Recognition of a clostridial phage protein by an antibody Fv

The target was a phage protein from Clostridia, or possibly one domain of it.

Target sequence: MELSKDERIKKEIKRLKKLYKNLPKDKLSAVTSLIQNAAFMSVTLEDLQKAINENGCISTYQNGENQWGTKKSPEADVYNTMIKNYSAIIKQLTDMLPKEEQSSVKDELIDFIKAAK

The site was largely helical and rich in lysine, with some glutamates and nonpolar residues among the positive charges. Every structure and every statement about binding here comes from computational prediction, not measurement.

Starting Fv: VH: DVQLQESGPSLVKPSQTLSLTCSVTGDSISKGFWSWIRKFPGNRLEYMGFVGYGDNTYYNPSLKSRISITRDTSKNQYYLDLNSVTTEDTATYYCANDDLDYWGQGTLVTVSA VL: DIVLTQSPATLSVTPGNSVSLSCRASQSIKDDLHWYQQKSHESPRLLIKYAKSRASGIPSRFSGSGSGTDFTLSINSVETEDFGMYFCQQDDDLPETFGGGTKLEIK

Modelled complex:
């Protein structure tokens, strides 16, 4: 049985928590909400990417009888906005790690972008 | 799908180091986290720890400085080293993926003089 | 460490009857509770994830319920292949922990 969206988010939260397990308690509290937001956005971006791959970035609409136009799909609009917000959160999370670990974490956090399937 | 297989000695003497290898096929260990679990006589399961992305590790505090988990991504293998073993370390040792939905077959390690 | 207490330790049942296995956590683990079956000389097999979601290939006679601290695995109309050990496991916090197990045996 396929995981629900909530279960996918919980799985991503646990994965991110493992990356930050060594932070002091006061910093861990601040990181927890960032992790929750990052997990939500990562899962949501996966779903939006799938929808865009199936439906395209362009929607059609009718301006009048026998007149047609196009516009960006709602999914593409939300995706473009959310990827910016996600990137900002990823930078905040990455900056909280020791310098030597930062490139490894950034690579892992980018993996969802490569999941065209 | 993912397959995991434990290998190593079945008998270890007290005070020595128990060393096991987990060979993984069907997925790359360079990503995600990879676990060791053991089952004692009497059916008690203990999560031992993991190694993951960036060689990030976690060790169960019950094992503290005795445990080391490492990996070799070029061989797609990861390893368990448990130092200073006693007869209380006699158990079946399993490797497993992060979600614990893929497990190796397990290998019984007996610690005996 | 989060302690998972499973009860009963042994449960005897006649095939065709239904059973419920209990797992109680020492603190709230939300729904981060998973159920495993282990038969003799086999590795643990994931049955239920996140308290309620059946894993792939698990028959519908297995179901899970609960949240927080009290969780239940139900087996409707037990079949002979269902006998063995059942463990709950939590991954809400490190270290991950397992319950002591319930042995399901033929009556």
């Amino acid at each position: 049985m396929e995981l629900s969206k909530d279960e996918r988010i919980k799985k991503e939260i646990k994965r991110l928590k493992k990356l930050y397990k060594n932070l002091p308690k006061d910093k861990l509290s601040a990181v927890t909400s960032l992790i929750q937001n990052a997990a939500f956005m990562s899962v949501t971006l996966e779903d939006l990417q799938k929808a865009i791959n199936e439906n395209g970035c362009i929607s059609t609409y009718q301006n009048g009888e026998n007149q047609w136009g196009t516009k960006k799909s709602p999914e593409a609009d939300v995706y473009n906005t959310m990827i910016k917000n996600y990137s900002a959160i990823i930078k905040q999370l990455t900056d909280m790690l020791p310098k030597e670990e930062q490139s490894s974490v950034k690579d892992e956090l980018i993996d969802f972008i490569k999941a065209a399937k | 799908d993912v397959q995991l297989q434990e290998s190593g000695p079945s008998l270890v003497k007290p005070s020595q180091t128990l060393s096991l290898t987990c060979s993984v096929t069907g997925d790359s260990i360079s990503k995600g986290f990879w676990s060791w679990i053991r089952k004692f006589p009497g059916n008690r399961l203990e999560y031992m720890g993991f190694v993951g992305y960036g060689d990030n590790t976690y060790y169960n505090p019950s094992l503290k400085s005795r445990i080391s988990i490492t990996r070799d991504t070029s061989k797609n293998q990861y390893y368990l080293d448990l130092n200073s073993v006693t007869t209380e370390d006699t158990a079946t040792y399993y490797c497993a993926n992060d979600d614990l939905d893929y497990w190796g077959q397990g290998t019984l390690v007996t610690v005996s003089a | 460490d989060i302690v998972l207490t499973q009860s009963p330790a042994t449960l005897s049942v006649t095939p065709g009857n239904s059973v419920s296995l209990s797992c109680r956590a020492s603190q709230s683990i939300k729904d981060d509770l998973h159920w495993y079956q282990q038969k003799s000389h086999e590795s643990p097999r994931l049955l239920i994830k996140y308290a309620k979601s059946r894993a792939s290939g698990i028959p519908s006679r297995f179901s899970g319920s609960g949240s927080g601290t009290d969780f239940t695995l139900s087996i409707n109309s037990v079949e002979t292949e269902d006998f063995g050990m059942y463990f709950c496991q939590q991954d809400d916090d490190l270290p991950e922990t397992f319950g002591g197990g319930t042995k399901l045996e033929i009556k």

The prefixes H: and L: mark the antibody's heavy and light chains, each numbered sequentially, and unprefixed residues belong to the target. At the outset, H:Asp98 formed a salt bridge with Lys18, H:Asp99 with Lys11, L:Asp31 with Lys10, and both L:Asp32 and L:Asp91 with Lys14. Aromatic side chains packed around these pairs. Each candidate was made from, and compared with, the best design so far, called the working design.

1. Mutating H:Asp55 to Val in CDR-H2 gave a better predicted binder, which became the working design. The aspartate had made no steady contact, while valine lightly touched Glu101. Elsewhere, H:Tyr53 gained a hydrogen bond to Arg15, and L:Glu96 a salt bridge with Lys18. Removing a negative charge near a target glutamate may have helped the loop settle.

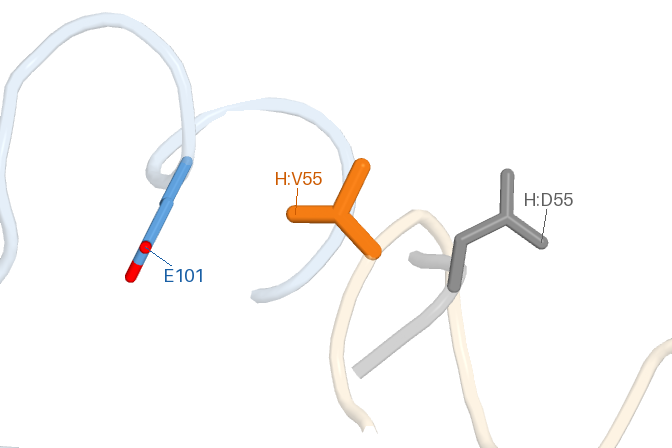
H:Asp55 to Val beside Glu101, with the old side chain gray, the new one orange and target residues blue. Dashes in these pictures mark polar contacts in a single prediction; a bond that most other predictions lack is treated as absent in the text.

2. The mutation L:Ser53 to Glu in CDR-L2 was computed to be unfavorable and was dropped. Serine had hydrogen-bonded to Glu7, whereas glutamate brought a like charge close to it, probably causing repulsion. The bond from H:Tyr53 to Arg15 was also lost.

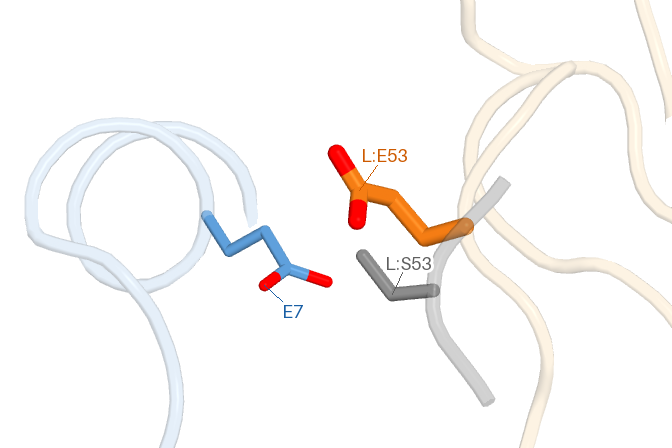
L:Ser53 to Glu, shown with Glu7.

3. Changing L:Asp32 to Glu in CDR-L1 left predicted binding about the same, and the working design stood. In that design the aspartate only grazed Lys10. The longer glutamate packed and formed a salt bridge with Lys14, which L:Tyr50 also engaged, but H:Tyr53 lost its bond to Arg15. The added ion pair brought no net gain.

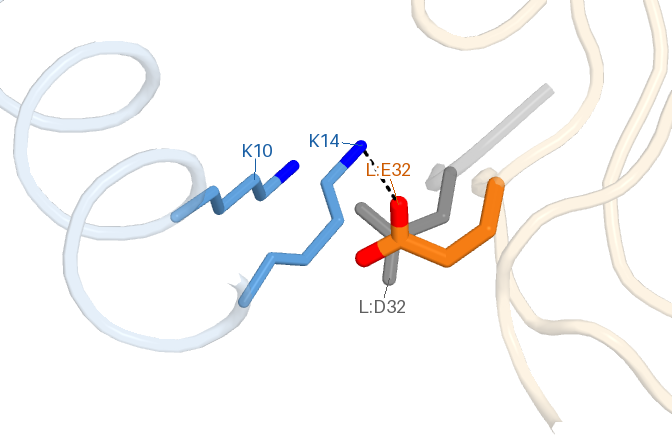
L:Asp32 to Glu, shown with Lys10 and Lys14.

4. With H:Val55 to Gly, the candidate was expected to be a weaker binder, so valine stayed. The light contact with Glu101 vanished and the pose shifted. Since glycine is also uncharged, valine apparently offered more than the removal of an acid, perhaps by restraining the loop.

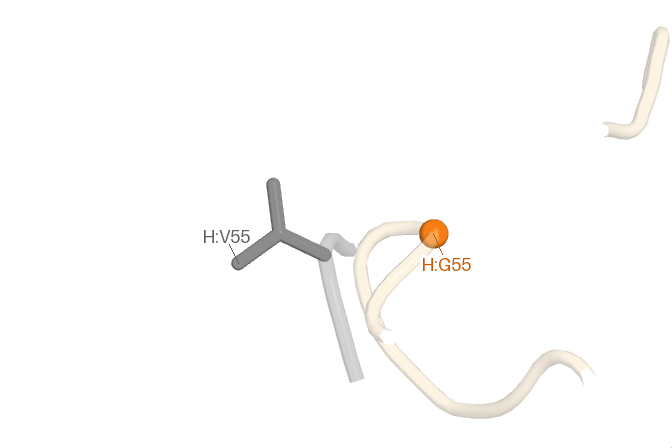
H:Val55 to Gly, with the old binder laid onto the new pose and no target residue near enough to draw.

5. Combining H:Phe50 to Leu in CDR-H2 with L:Leu94 to Tyr in CDR-L3 produced a far poorer predicted binder, which was discarded. H:Phe50 had packed against Lys18 and Lys21, and L:Leu94 against Lys21. The candidate could not be placed reliably on the target. Reshaping the surface around Lys21 may have spoiled the fit, but neither mutation could be blamed individually.

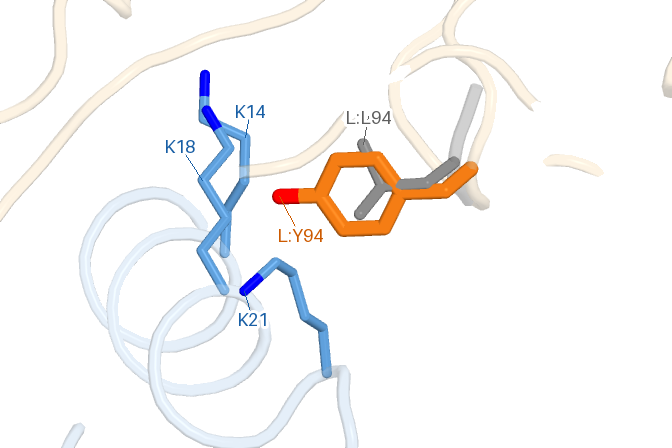
L:Leu94 to Tyr, with the variant laid onto the earlier pose beside Lys14, Lys18 and Lys21.

6. L:Tyr50 to Lys in CDR-L2 was computed to be strongly unfavorable and was not kept. The ring had rested against Glu7 and Lys10, and without it no dependable binding mode emerged. Lysine probably both removed a flat packing surface and added positive charge beside Lys10.

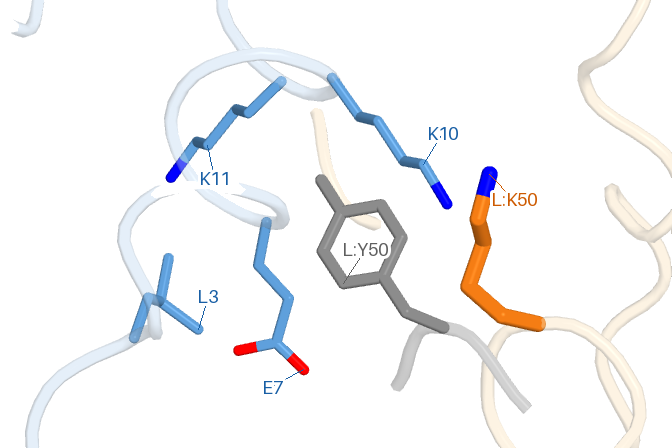
L:Tyr50 to Lys, shown with Leu3, Glu7, Lys10 and Lys11.

7. The opposite charge, L:Tyr50 to Asp, gave a poorer predicted binder, and tyrosine was retained. Aspartate packed against Lys10 and formed salt bridges with Lys10 and Lys14, but it no longer touched Glu7 and the pose moved. H:Tyr53 lost its bond to Arg15 and its packing on Leu19, while H:Asp99 stopped packing against Lys11. Complementary charge seemed a poor substitute for the ring.

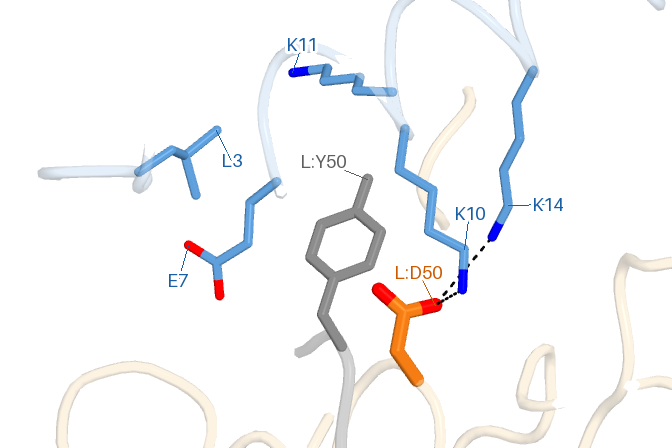
L:Tyr50 to Asp, shown with Leu3, Glu7, Lys10, Lys11 and Lys14.

8. After H:Asn56 to Ser in CDR-H2, the Fv was expected to be a much weaker binder, and the mutation was dropped. Asparagine had hydrogen-bonded to Lys21, whereas the serine candidate had no well-defined pose. The shorter side chain may have lacked the reach of the amide, or supported the loop less well.

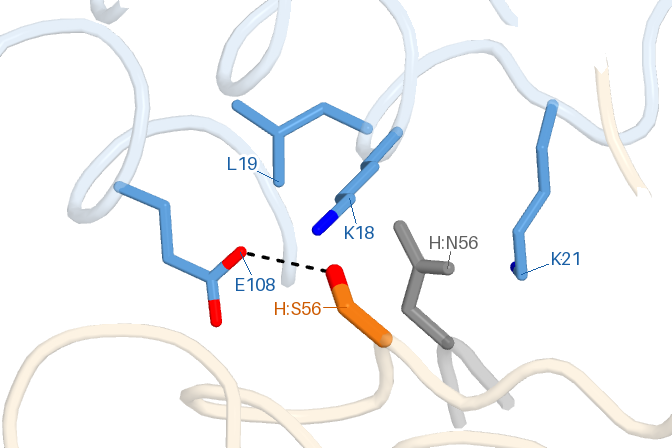
H:Asn56 to Ser, shown with Lys18, Leu19, Lys21 and Glu108.

9. Together, H:Tyr53 to Phe and H:Tyr58 to Phe in CDR-H2 made a far poorer predicted binder and were set aside. H:Tyr53 had hydrogen-bonded to Arg15 and Glu108 while packing against Leu19 and Glu108, and H:Tyr58 had lain against Lys21. With the rings kept but the hydroxyls removed, the complex could not be modelled with confidence. Which hydroxyl mattered, or whether both did, remained unresolved.

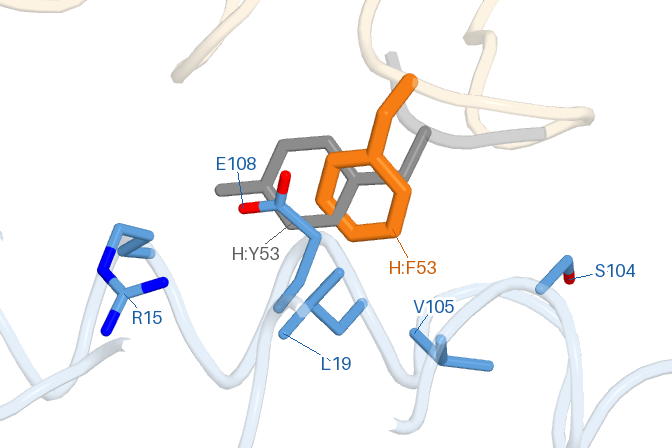
H:Tyr53 to Phe, shown with Arg15, Leu19, Ser104, Val105 and Glu108.

10. L:Asp31 to Glu in CDR-L1, paired with L:Ser56 to Ile in CDR-L2, was computed to be roughly neutral, leaving the working design in place. Glutamate preserved the salt bridge with Lys10, and isoleucine packed against Met1 as serine had. Unchanged partners were consistent with the unchanged outcome.

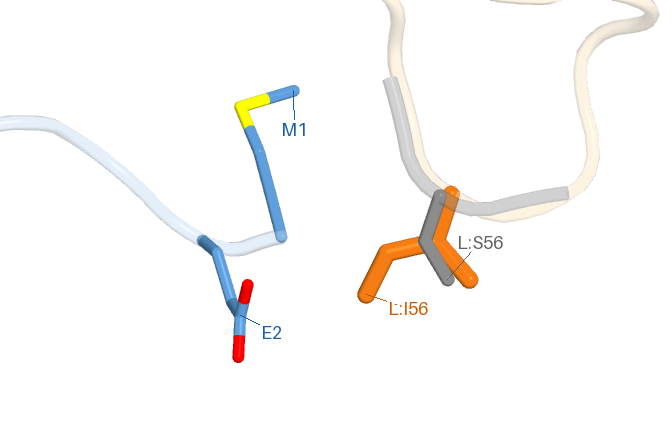
L:Ser56 to Ile, shown with Met1 and Glu2.

11. The candidate carrying H:Thr57 to Pro in CDR-H2 and L:Asp32 to Asn in CDR-L1 was expected to be a stronger binder and became the working design. Proline only brushed Lys21, to which threonine had made a backbone hydrogen bond, and asparagine gave up the faint contact with Lys10. The gains lay elsewhere. H:Asn56 exchanged its bond to Lys21 for one involving the backbone and also bonded to Glu101, while H:Asp98 gained a backbone hydrogen bond with Lys14. L:Ser56 lost contact with Met1. Proline may have organized the loop, but the two mutations were not tested separately.

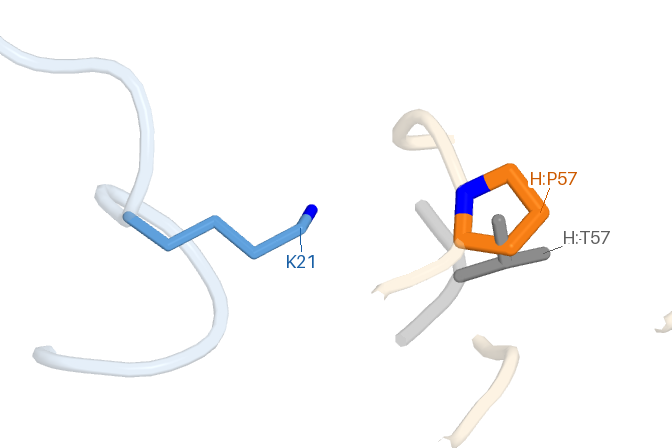
H:Thr57 to Pro, shown with Lys21.

12. H:Tyr53 to Met was computed to be strongly unfavorable, and the working design was unchanged. Methionine still packed against Arg15 and Glu108 but lacked tyrosine's hydrogen bond to Arg15 and its contact with Leu19. The pose shifted, and H:Asn56 lost its bond to Glu101 and H:Asp99 a salt bridge with Lys14.

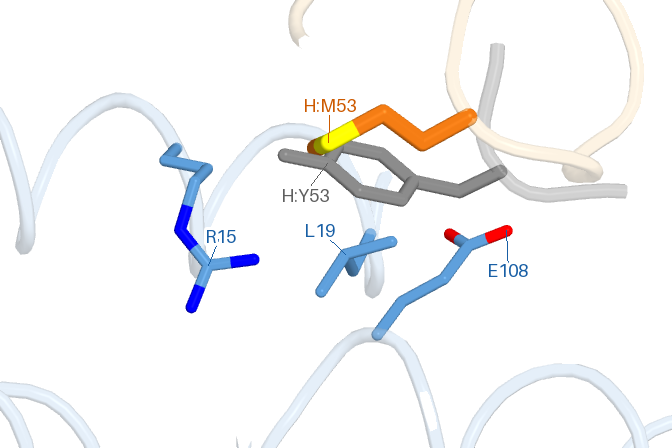
H:Tyr53 to Met, shown with Arg15, Leu19 and Glu108.

13. When H:Tyr53 to Met was joined by L:Tyr50 to Phe, the result was a better predicted binder, adopted as the working design. Methionine now packed against Arg15, Leu19, Glu108 and Leu109 and made a backbone hydrogen bond with Ser104. Phenylalanine kept tyrosine's packing on Glu7 and Lys10. H:Gly32 gained a backbone hydrogen bond with Glu108, L:Asp93 paired with Lys25 and L:Ser56 returned to Met1, although H:Asn56 lost its bond to Glu101. Only the light-chain hydroxyl distinguished this candidate from the previous one, and the local contacts did not explain the reversal. Its removal may have allowed a pose that seated methionine better, but L:Tyr50 to Phe was never tested alone.

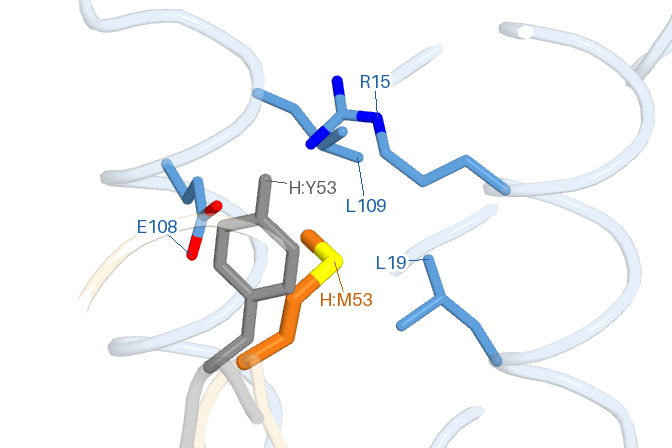
H:Tyr53 to Met, shown with Arg15, Leu19, Glu108 and Leu109.

14. Predicted binding hardly changed with H:Phe33 to Leu in CDR-H1, and phenylalanine stayed. The ring had covered Arg15, Lys18 and Leu19, while leucine reached only Lys18. H:Asn56 regained its bond to Glu101, possibly offsetting the lost packing.

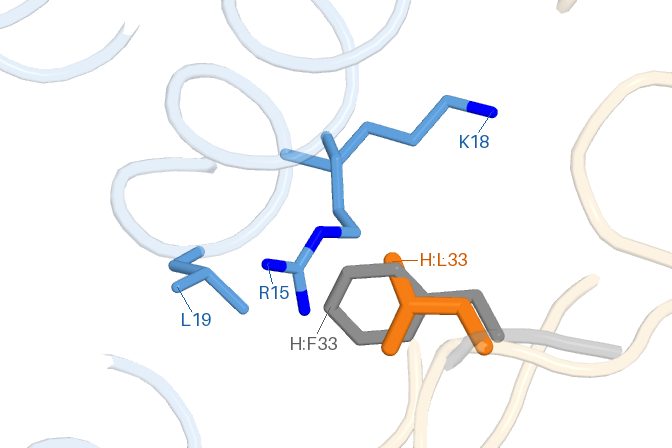
H:Phe33 to Leu, shown with Arg15, Lys18 and Leu19.

15. H:Phe33 to Trp together with L:Ser56 to Arg was expected to give a weaker binder and was not adopted. Tryptophan kept the ring's packing partners and hydrogen-bonded to the Arg15 backbone, while arginine made only a glancing contact with Met1, where serine had packed. H:Asn56 bonded to Glu101, but the backbone bonds of H:Gly32 with Glu108 and H:Met53 with Ser104 disappeared, as did H:Asp98's packing on Lys18. Either the larger ring or the added positive charge could have been responsible.

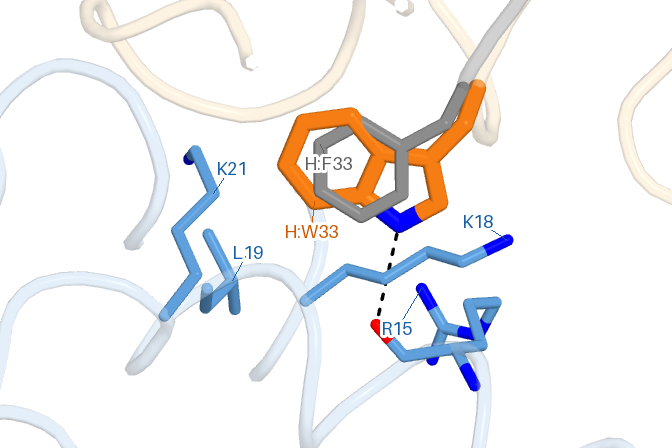
H:Phe33 to Trp, shown with Arg15, Lys18, Leu19 and Lys21.

Candidate 13 was the best overall, a far better predicted binder than the starting Fv, with a confidently modelled interface. It carried H:Tyr53 to Met, H:Asp55 to Val, H:Thr57 to Pro, L:Asp32 to Asn and L:Tyr50 to Phe.

Final Fv: VH: DVQLQESGPSLVKPSQTLSLTCSVTGDSISKGFWSWIRKFPGNRLEYMGFVGMGVNPYYNPSLKSRISITRDTSKNQYYLDLNSVTTEDTATYYCANDDLDYWGQGTLVTVSA VL: DIVLTQSPATLSVTPGNSVSLSCRASQSIKDNLHWYQQKSHESPRLLIKFAKSRASGIPSRFSGSGSGTDFTLSINSVETEDFGMYFCQQDDDLPETFGGGTKLEIK

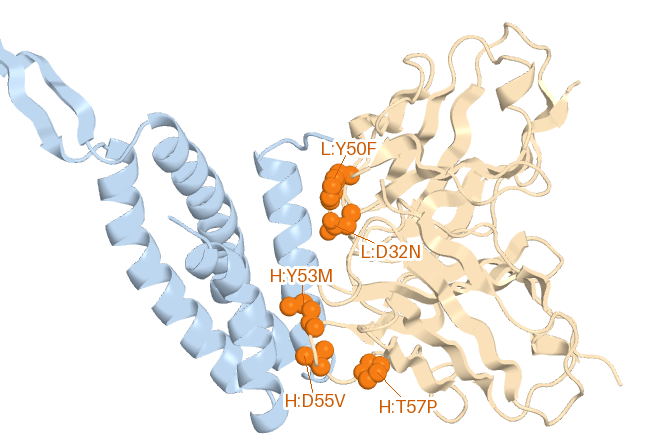
The final complex, with the target pale blue, the binder pale orange and side chains differing from the start as orange spheres.

The predictions favored acidic side chains facing the target's lysines: L:Asp31 at Lys10, H:Asp99 at Lys11, L:Asp91 at Lys14, H:Asp98 and L:Glu96 at Lys18, and L:Asp93 at Lys25. Glu7 was met instead by the opposite charge of framework L:Lys49 and the hydroxyl of L:Ser53.

They also favored packing against the long hydrocarbon stems of the charged residues, with an aromatic ring at L:50 over Glu7 and Lys10, and H:Phe50 and H:Tyr58 around Lys21. H:Phe33 covered Arg15, Lys18 and Leu19, though leucine was tolerated there. Methionine at H:53 filled the patch around Leu19 and Leu109, but was favorable only alongside L:Phe50. Near Glu101 and Lys21, the preferred loop carried H:Val55, H:Asn56 and H:Pro57.

The predictions argued against an acid beside Glu7, either charge at L:50, glycine at H:55, serine at H:56, and removing both CDR-H2 tyrosine hydroxyls by phenylalanine substitution. Even on this lysine-rich surface, extra salt bridges were not favored when they came at the cost of packing and pose.